Nanobody swaps against a GCN5 family acetyltransferase

Target, a GCN5 family acetyltransferase from Novimethylophilus kurashikiensis: MQAEDHASLMELWRASEGVILRESDTPDAMARFLARNLDTSWVALHDNAMVGSIMAGQDGWRGYLYHVAVHPDWRRQGIGTQLVEKAVAAIQSRGIPRIHCLVKHDNADAQAFWLKHGFTRRDDVVDFAL

Starting nanobody, numbered sequentially along the chain: QVQLVETGGGLVQTGGSLRLSCKASGRIDDRYVMGWFRQAPGKERDFVAKIRWGDGYTTYADSVKGRFTISRDNASNMVYLLMNNLKPEDTAVYYCAASKLEIKRVGRGGSPTYWGQGTQVTVSS

In silico complex, binder last:
Amino acid sequence: MQAEDHASLMELWRASEGVILRESDTPDAMARFLARNLDTSWVALHDNAMVGSIMAGQDGWRGYLYHVAVHPDWRRQGIGTQLVEKAVAAIQSRGIPRIHCLVKHDNADAQAFWLKHGFTRRDDVVDFAL
Amino acid sequence: QVQLVETGGGLVQTGGSLRLSCKASGRIDDRYVMGWFRQAPGKERDFVAKIRWGDGYTTYADSVKGRFTISRDNASNMVYLLMNNLKPEDTAVYYCAASKLEIKRVGRGGSPTYWGQGTQVTVSS
Repeated sequence: MQAEDHASLMELWRASEGVILRESDTPDAMARFLARNLDTSWVALHDNAMVGSIMAGQDGWRGYLYHVAVHPDWRRQGIGTQLVEKAVAAIQSRGIPRIHCLVKHDNADAQAFWLKHGFTRRDDVVDFAL
Repeated sequence: QVQLVETGGGLVQTGGSLRLSCKASGRIDDRYVMGWFRQAPGKERDFVAKIRWGDGYTTYADSVKGRFTISRDNASNMVYLLMNNLKPEDTAVYYCAASKLEIKRVGRGGSPTYWGQGTQVTVSS
């Protein structure tokens, strides 16, 4: 993973409404994430520009999808769907059947996207973060 | 694989017009962006115009906006550049280009860009 890859991803994420950028999105943290999750994370590239991303990982028990984004100029051409399908297939090929994502409760478009792709909303747990 | 062949270059007087054509062979689908670049002697290749194959959305360099028009014909796999009000500084070899959006694992690599052989445009005073 090159430094320009991080900069390109940050540009995409800043252009993408609904992607939550946190202080943990540093180049070093992303490199640690990808070192563990190289085969499960995907990008859409055009002319060396990153126009879509999915940062996907797993911990041996569950899979997780983060930072799903498609540049506005490339939306509604099935790119987000293909990114999710690639990441899900990669995680499932490791024998991990349950895959999760977090969506802001007021982001109806993102919720509709995940429902369309066979994800279900869980109401039986509450997320606690340190 | 995409192969690109440009035609329509030539010599024209200042203020004149030319229409460049680019025939693409191979499979062109909605994820391609096609375009025109130009290279004057001793200079780097510069962007001129591009068109997204699927919906026809166009982008132009500031130096040609309002004078040049890019268009495509999906049925014939053709891309055109209509150049109006030509100026001596438009003199260059014009290249057709195509690049496809690709989905890859995170890492190095970009979409390959396919280039034509180029066609000379010379604008005389």

Nothing here was measured: all structures and all effects on binding are model predictions.

Round 1. Q: What does I103N do to the starting design, the first baseline? A: It brings a large predicted loss. The binder's Ile103, in CDR3, rests against target Trp42, Ala44 and Gln82, and with asparagine the model finds no reliable binding position. A polar amide probably suits this partly nonpolar patch poorly.

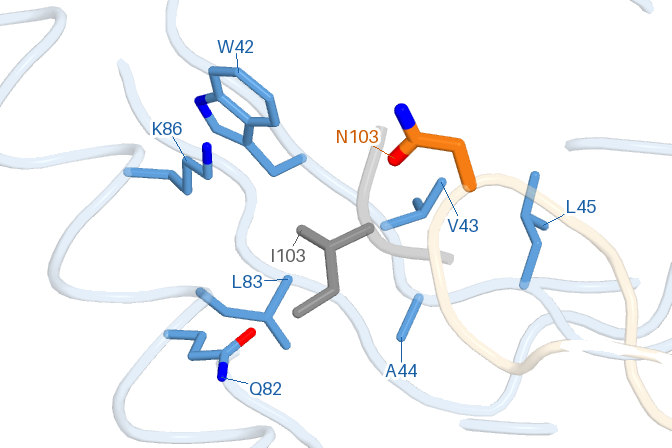
I103N overlaid on the earlier pose near target Trp42, Ala44 and Gln82, with the old side chain gray, the new one orange and the target blue. In every panel, a dashed line is a polar contact in that particular model; the discussion ignores those that don't recur across predictions.

Round 2. Q: How does L101Y fare? A: Predicted binding is weaker. Leu101 of CDR3 nestles among the target's Ala44, His46, Val51, Trp74 and Ile79, while the tyrosine variant cannot be placed with confidence. This mostly hydrophobic pocket may lack room for a ring and its hydroxyl.

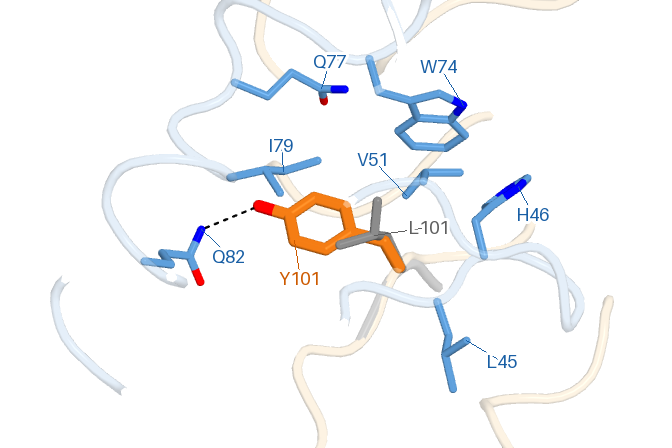
L101Y among target His46, Val51, Trp74 and Ile79.

Round 3. Q: What comes of E102Y + R105K, both in CDR3? A: The pair comes out far behind in the prediction, with no dependable pose. In the baseline, Glu102 pairs backbone to backbone with target Leu45, and Arg105 lies against target Asp39 and Trp42, hydrogen-bonding to the Asp39 backbone. Lysine keeps the charge but lacks arginine's flat, bond-rich tip, though either swap could be responsible.

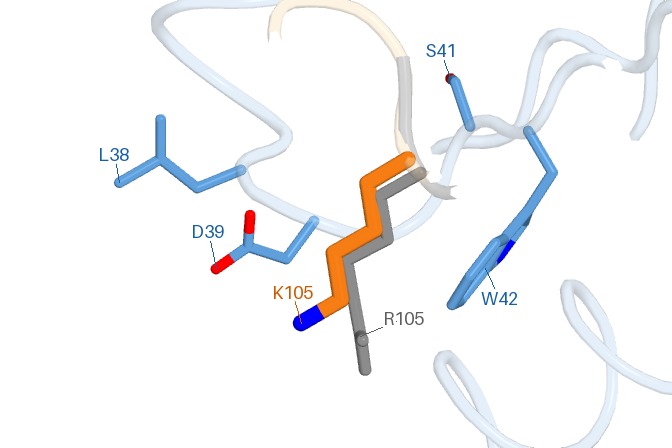
R105K beside target Asp39 and Trp42.

Round 4. Q: And R52Y + T113S? A: Predicted binding is about level, so the baseline stays. In CDR2, Tyr52 keeps the arginine's contact with target Trp74 and adds Gln77, but gives up a hydrogen bond to the Asp73 backbone. In CDR3, Ser113 bonds to target Asp47, which threonine only grazed. Elsewhere, the binder's Arg31 loses its bond to Gln82, and Leu101 slips off His46 and Val51. The changes seem to cancel.

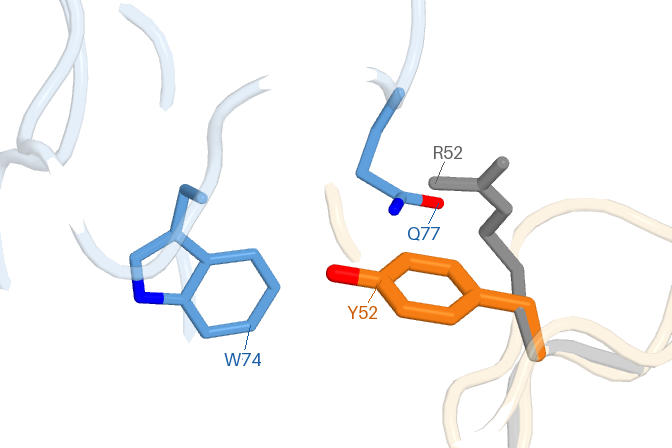
R52Y near target Trp74 and Gln77, with the old binder laid onto the new pose.

Round 5. Q: Where does I103N + S111W land? A: Far behind in the prediction, without a trustworthy pose. Besides removing the Ile103 packing, it replaces Ser111 of CDR3, which hydrogen-bonds to the backbone of target Leu45. I103N alone already gives a large predicted loss, so little can be learned about the tryptophan.

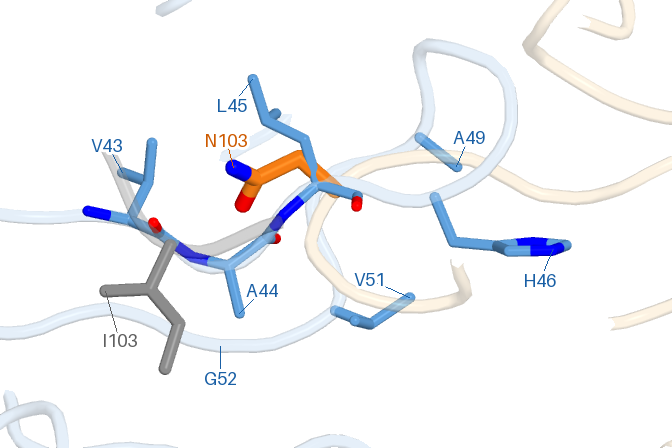
I103N overlaid on the earlier pose, with target Val43, Ala44, Leu45 and His46.

Round 6. Q: What is the effect of E102I? A: It gives a predicted gain and becomes the baseline. Isoleucine keeps the backbone hydrogen bond to target Leu45. The binder's Lys104 now packs against Leu45, and Ser99 trades its hydrogen bond to target His46 for a backbone one plus packing, while Arg52 leaves Trp74. An uncharged, nonpolar side chain may sit more comfortably than glutamate along this target strand.

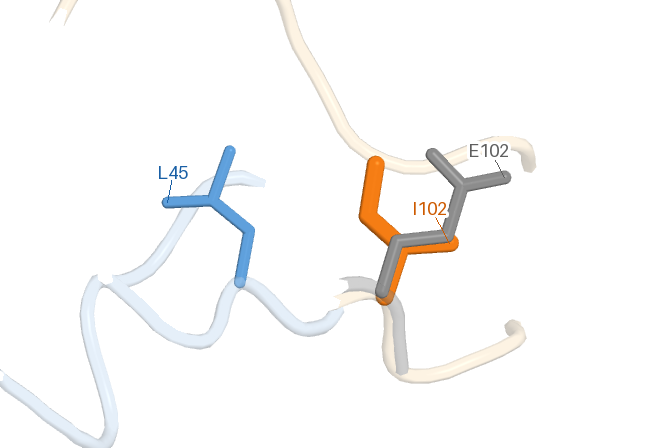
E102I next to target Leu45.

Round 7. Q: How about K100L + I103S in CDR3? A: The predicted loss is large, and no pose is convincing. Lys100 only brushes target Leu45 and His46, whereas Ile103 presses on Ala44, Gln82 and Lys86. Small, polar serine is the likelier cause, given the asparagine result, but the swaps are not tested apart.

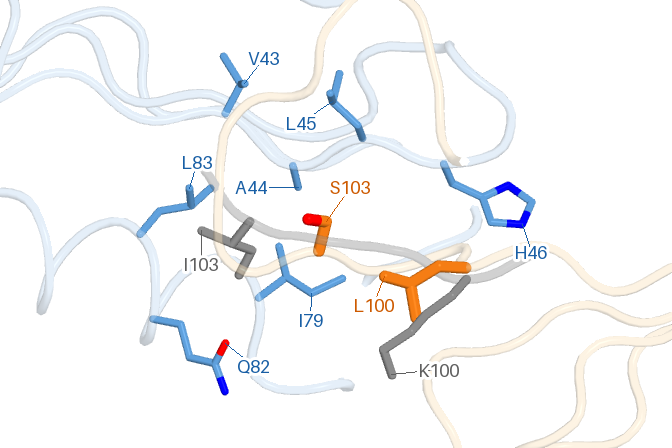
K100L + I103S overlaid on the earlier pose near target Ala44, Leu45, His46 and Gln82.

Round 8. Q: What happens with V33A + K50W? A: Predicted binding is stronger, and both swaps join the baseline. In CDR2, Lys50 had no lasting target contact, but Trp50 lies against His46 and Asp47. In CDR1, Ala33 keeps valine's contact with His46 and drops Trp74. The binder's Arg52 now packs on target Trp74 and Gln77, and Asp55 bonds to Gln77, while Ser111 leaves His46. Alanine may make room for the broad indole ring, although neither swap can be credited alone.

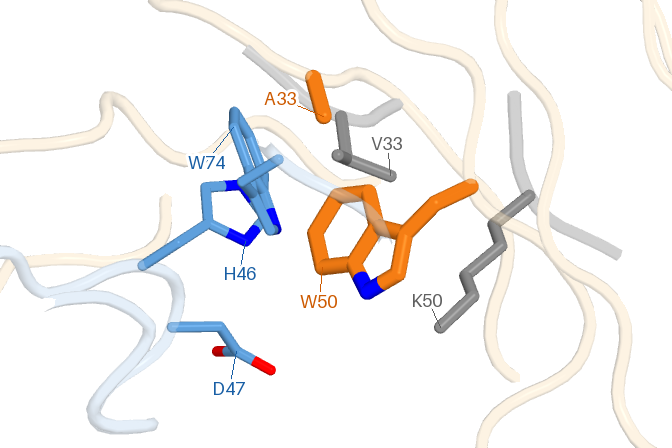
V33A + K50W by target His46, Asp47 and Trp74.

Round 9. Q: What does Y57D + K100V bring? A: A large predicted loss, with the binder's placement uncertain. Tyr57 of CDR2 both hydrogen-bonds to and leans on target Asp73, so an aspartate there could set like charges against each other. Lys100 hardly meets the target, yet valine's part cannot be excluded.

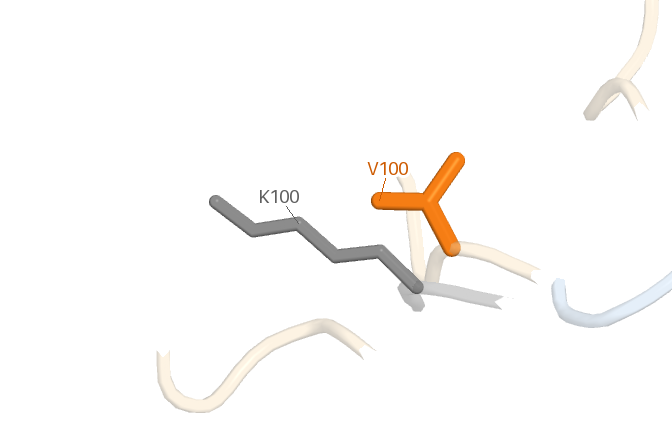
K100V, with no target residue near enough to draw.

Round 10. Q: How does R105F + V106N compare? A: Predicted binding is much weaker, and the model settles on no pose. In CDR3, Arg105 forms a salt bridge and a hydrogen bond with target Asp39, neither open to a phenyl ring. Val106 pairs with the backbone of target Ser41 and packs against Ser41 and Trp42, where asparagine would bring polarity. Either change might explain the result.

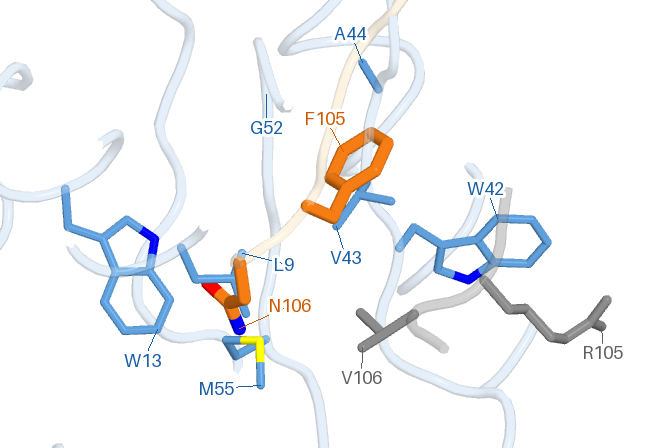
R105F + V106N overlaid on the earlier pose, with target Trp42, Val43 and Met55.

Round 11. Q: What about I103F? A: It comes out far behind in the prediction, lacking a credible pose. Phenylalanine is hydrophobic, like the isoleucine that fits against target Ala44, Gln82 and Lys86, but it is larger and flat. Taken with asparagine and serine, this suggests that the site selects for shape as well as nonpolar character.

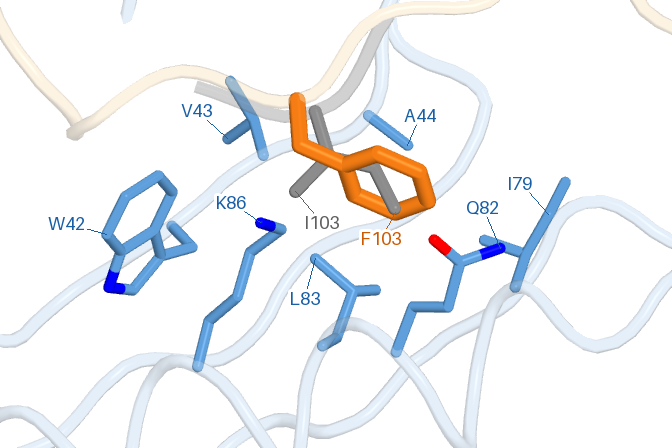
I103F amid target Trp42, Ala44, Gln82 and Lys86.

Round 12. Q: What follows from K104V? A: The variant comes out ahead in the prediction and is the new baseline. Like lysine, this CDR3 valine pairs with the backbone of target Val43 and packs against Leu45, so the contacts do not explain the gain. Valine's preference for extended strands may help.

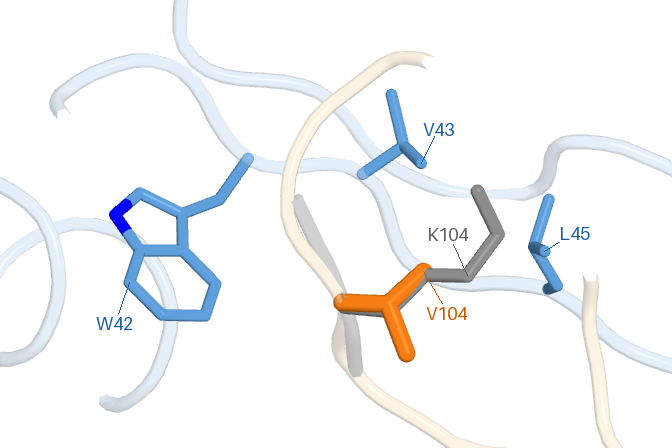
K104V alongside target Val43 and Leu45.

Round 13. Q: How does S99Y turn out? A: As a large predicted loss, with no secure pose. Ser99 of CDR3 tucks against target His46 and Asp47 and hydrogen-bonds with both. Tyrosine also has a hydroxyl, but carries it on a ring that is probably too bulky here.

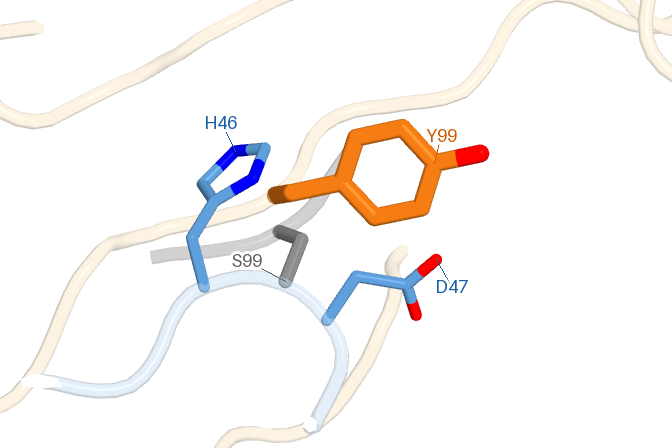
S99Y at target His46 and Asp47.

Round 14. Q: What does V106L do? A: Predicted binding is essentially unchanged, and valine stays. Leucine retains the backbone bond to target Ser41 and the contact with Leu34, exchanging Trp42 for Leu9, Val43 and Met55. The binder's Arg108 also gains a salt bridge to target Asp39. This hydrophobic patch seems to accept either side chain without rewarding the longer reach.

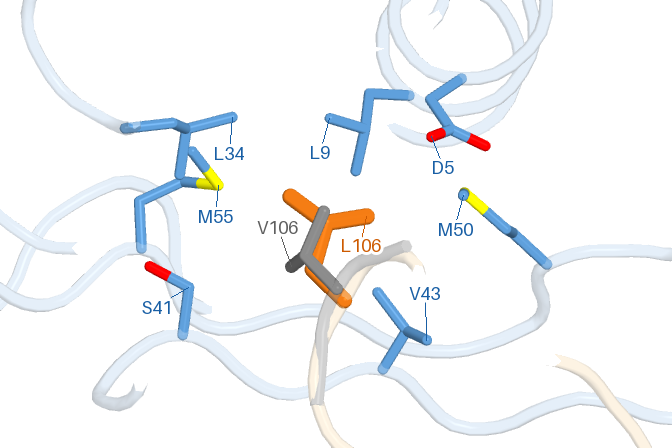
V106L among target Leu9, Leu34, Ser41, Val43 and Met55.

Round 15. Q: And I102L? A: It roughly ties in the prediction, so isoleucine is kept. Both residues make the same backbone hydrogen bond to target Leu45, and the branching of the aliphatic side chain appears to matter little.

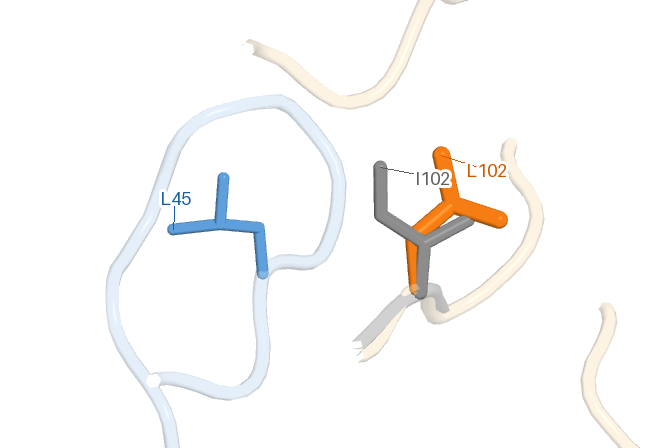
I102L beside target Leu45.

Round 16. Q: What is the result of S99V + G110R in CDR3? A: Predicted binding is weaker. Val99 still touches target His46 and Asp47 but loses serine's hydrogen bonds to them. Arg110 merely skims target Leu45 and Asn48, adding little over glycine. The missing bonds are a plausible cause, though losing glycine's flexibility could also count.

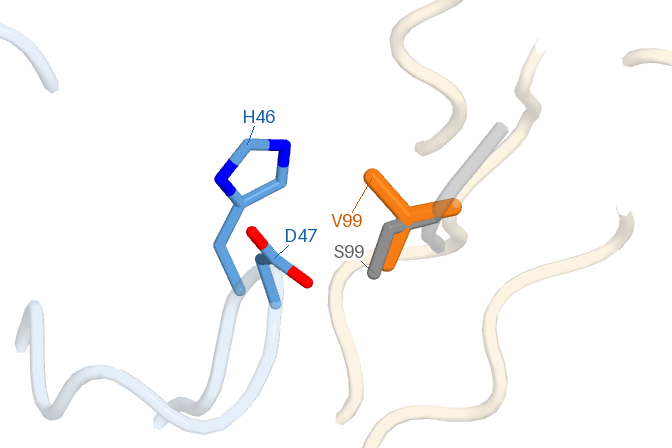
S99V near target His46 and Asp47.

Round 17. Q: Where does K100R + G109K in CDR3 land? A: Ahead in the prediction, and both swaps are kept. Like the residues they replace, Arg100 only grazes target Leu45 and His46, and Lys109 only grazes Leu45. New packing appears elsewhere: binder Thr59 on target Asp73, Leu101 on Ala44, and Ile103 on Leu83. The effect may be indirect, and cannot be assigned to either swap.

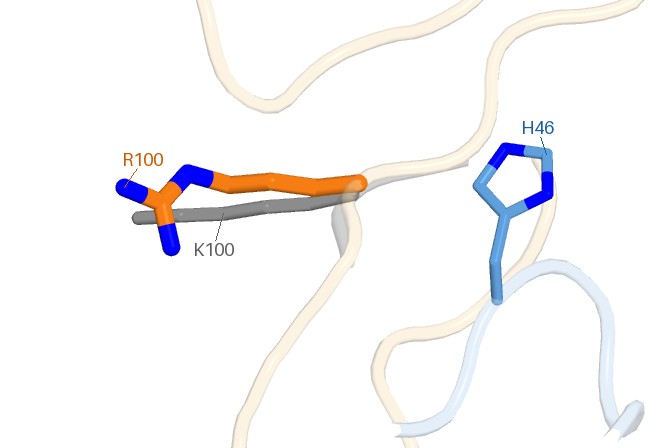
K100R near target His46.

The best design carries V33A + K50W + K100R + E102I + K104V + G109K and comes out far ahead of the start in the prediction, with a confidently modelled interface.

Its sequence: QVQLVETGGGLVQTGGSLRLSCKASGRIDDRYAMGWFRQAPGKERDFVAWIRWGDGYTTYADSVKGRFTISRDNASNMVYLLMNNLKPEDTAVYYCAASRLIIVRVGRKGSPTYWGQGTQVTVSS

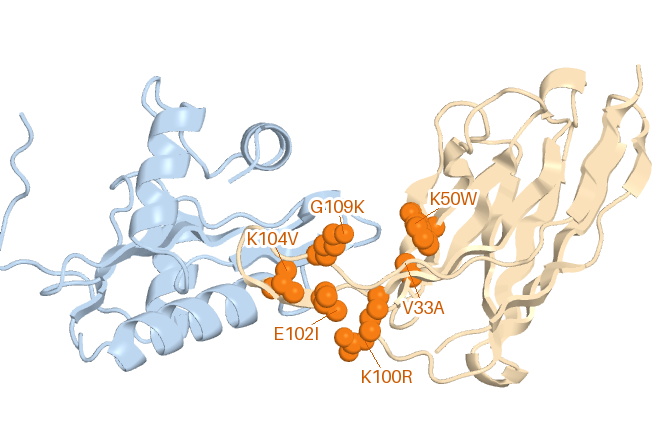
The final complex, with the target pale blue, the binder pale orange and side chains that differ from the start as orange spheres.

So what does this target want? The predictions favor a CDR3 that runs along the target's Ser41 to Leu45 strand, with binder positions 102, 104 and 106 pairing through their backbones. Aliphatic side chains suit these sites: isoleucine or leucine at 102, valine at 104, and valine or leucine at 106. Leu101, in the pocket by target Val51, Trp74 and Ile79, and Ile103, between target Trp42 and the Gln82 helix, appear to need a close nonpolar fit.

Around this core, the predictions favor small, hydrogen-bonding Ser99 and the pairing of Trp50 with Ala33 at the target's His46 and Asp47. The best design also keeps Arg105 at target Asp39, Tyr57 at Asp73, and Arg31, Arg52 and Asp55 around Gln77. The predictions argue against aromatic rings at binder positions 99, 101 and 103, and against polar residues at 103. Less certainly, since these swaps came in pairs, they discourage replacing Arg105, putting asparagine at 106, or facing target Asp73 with an aspartate at 57.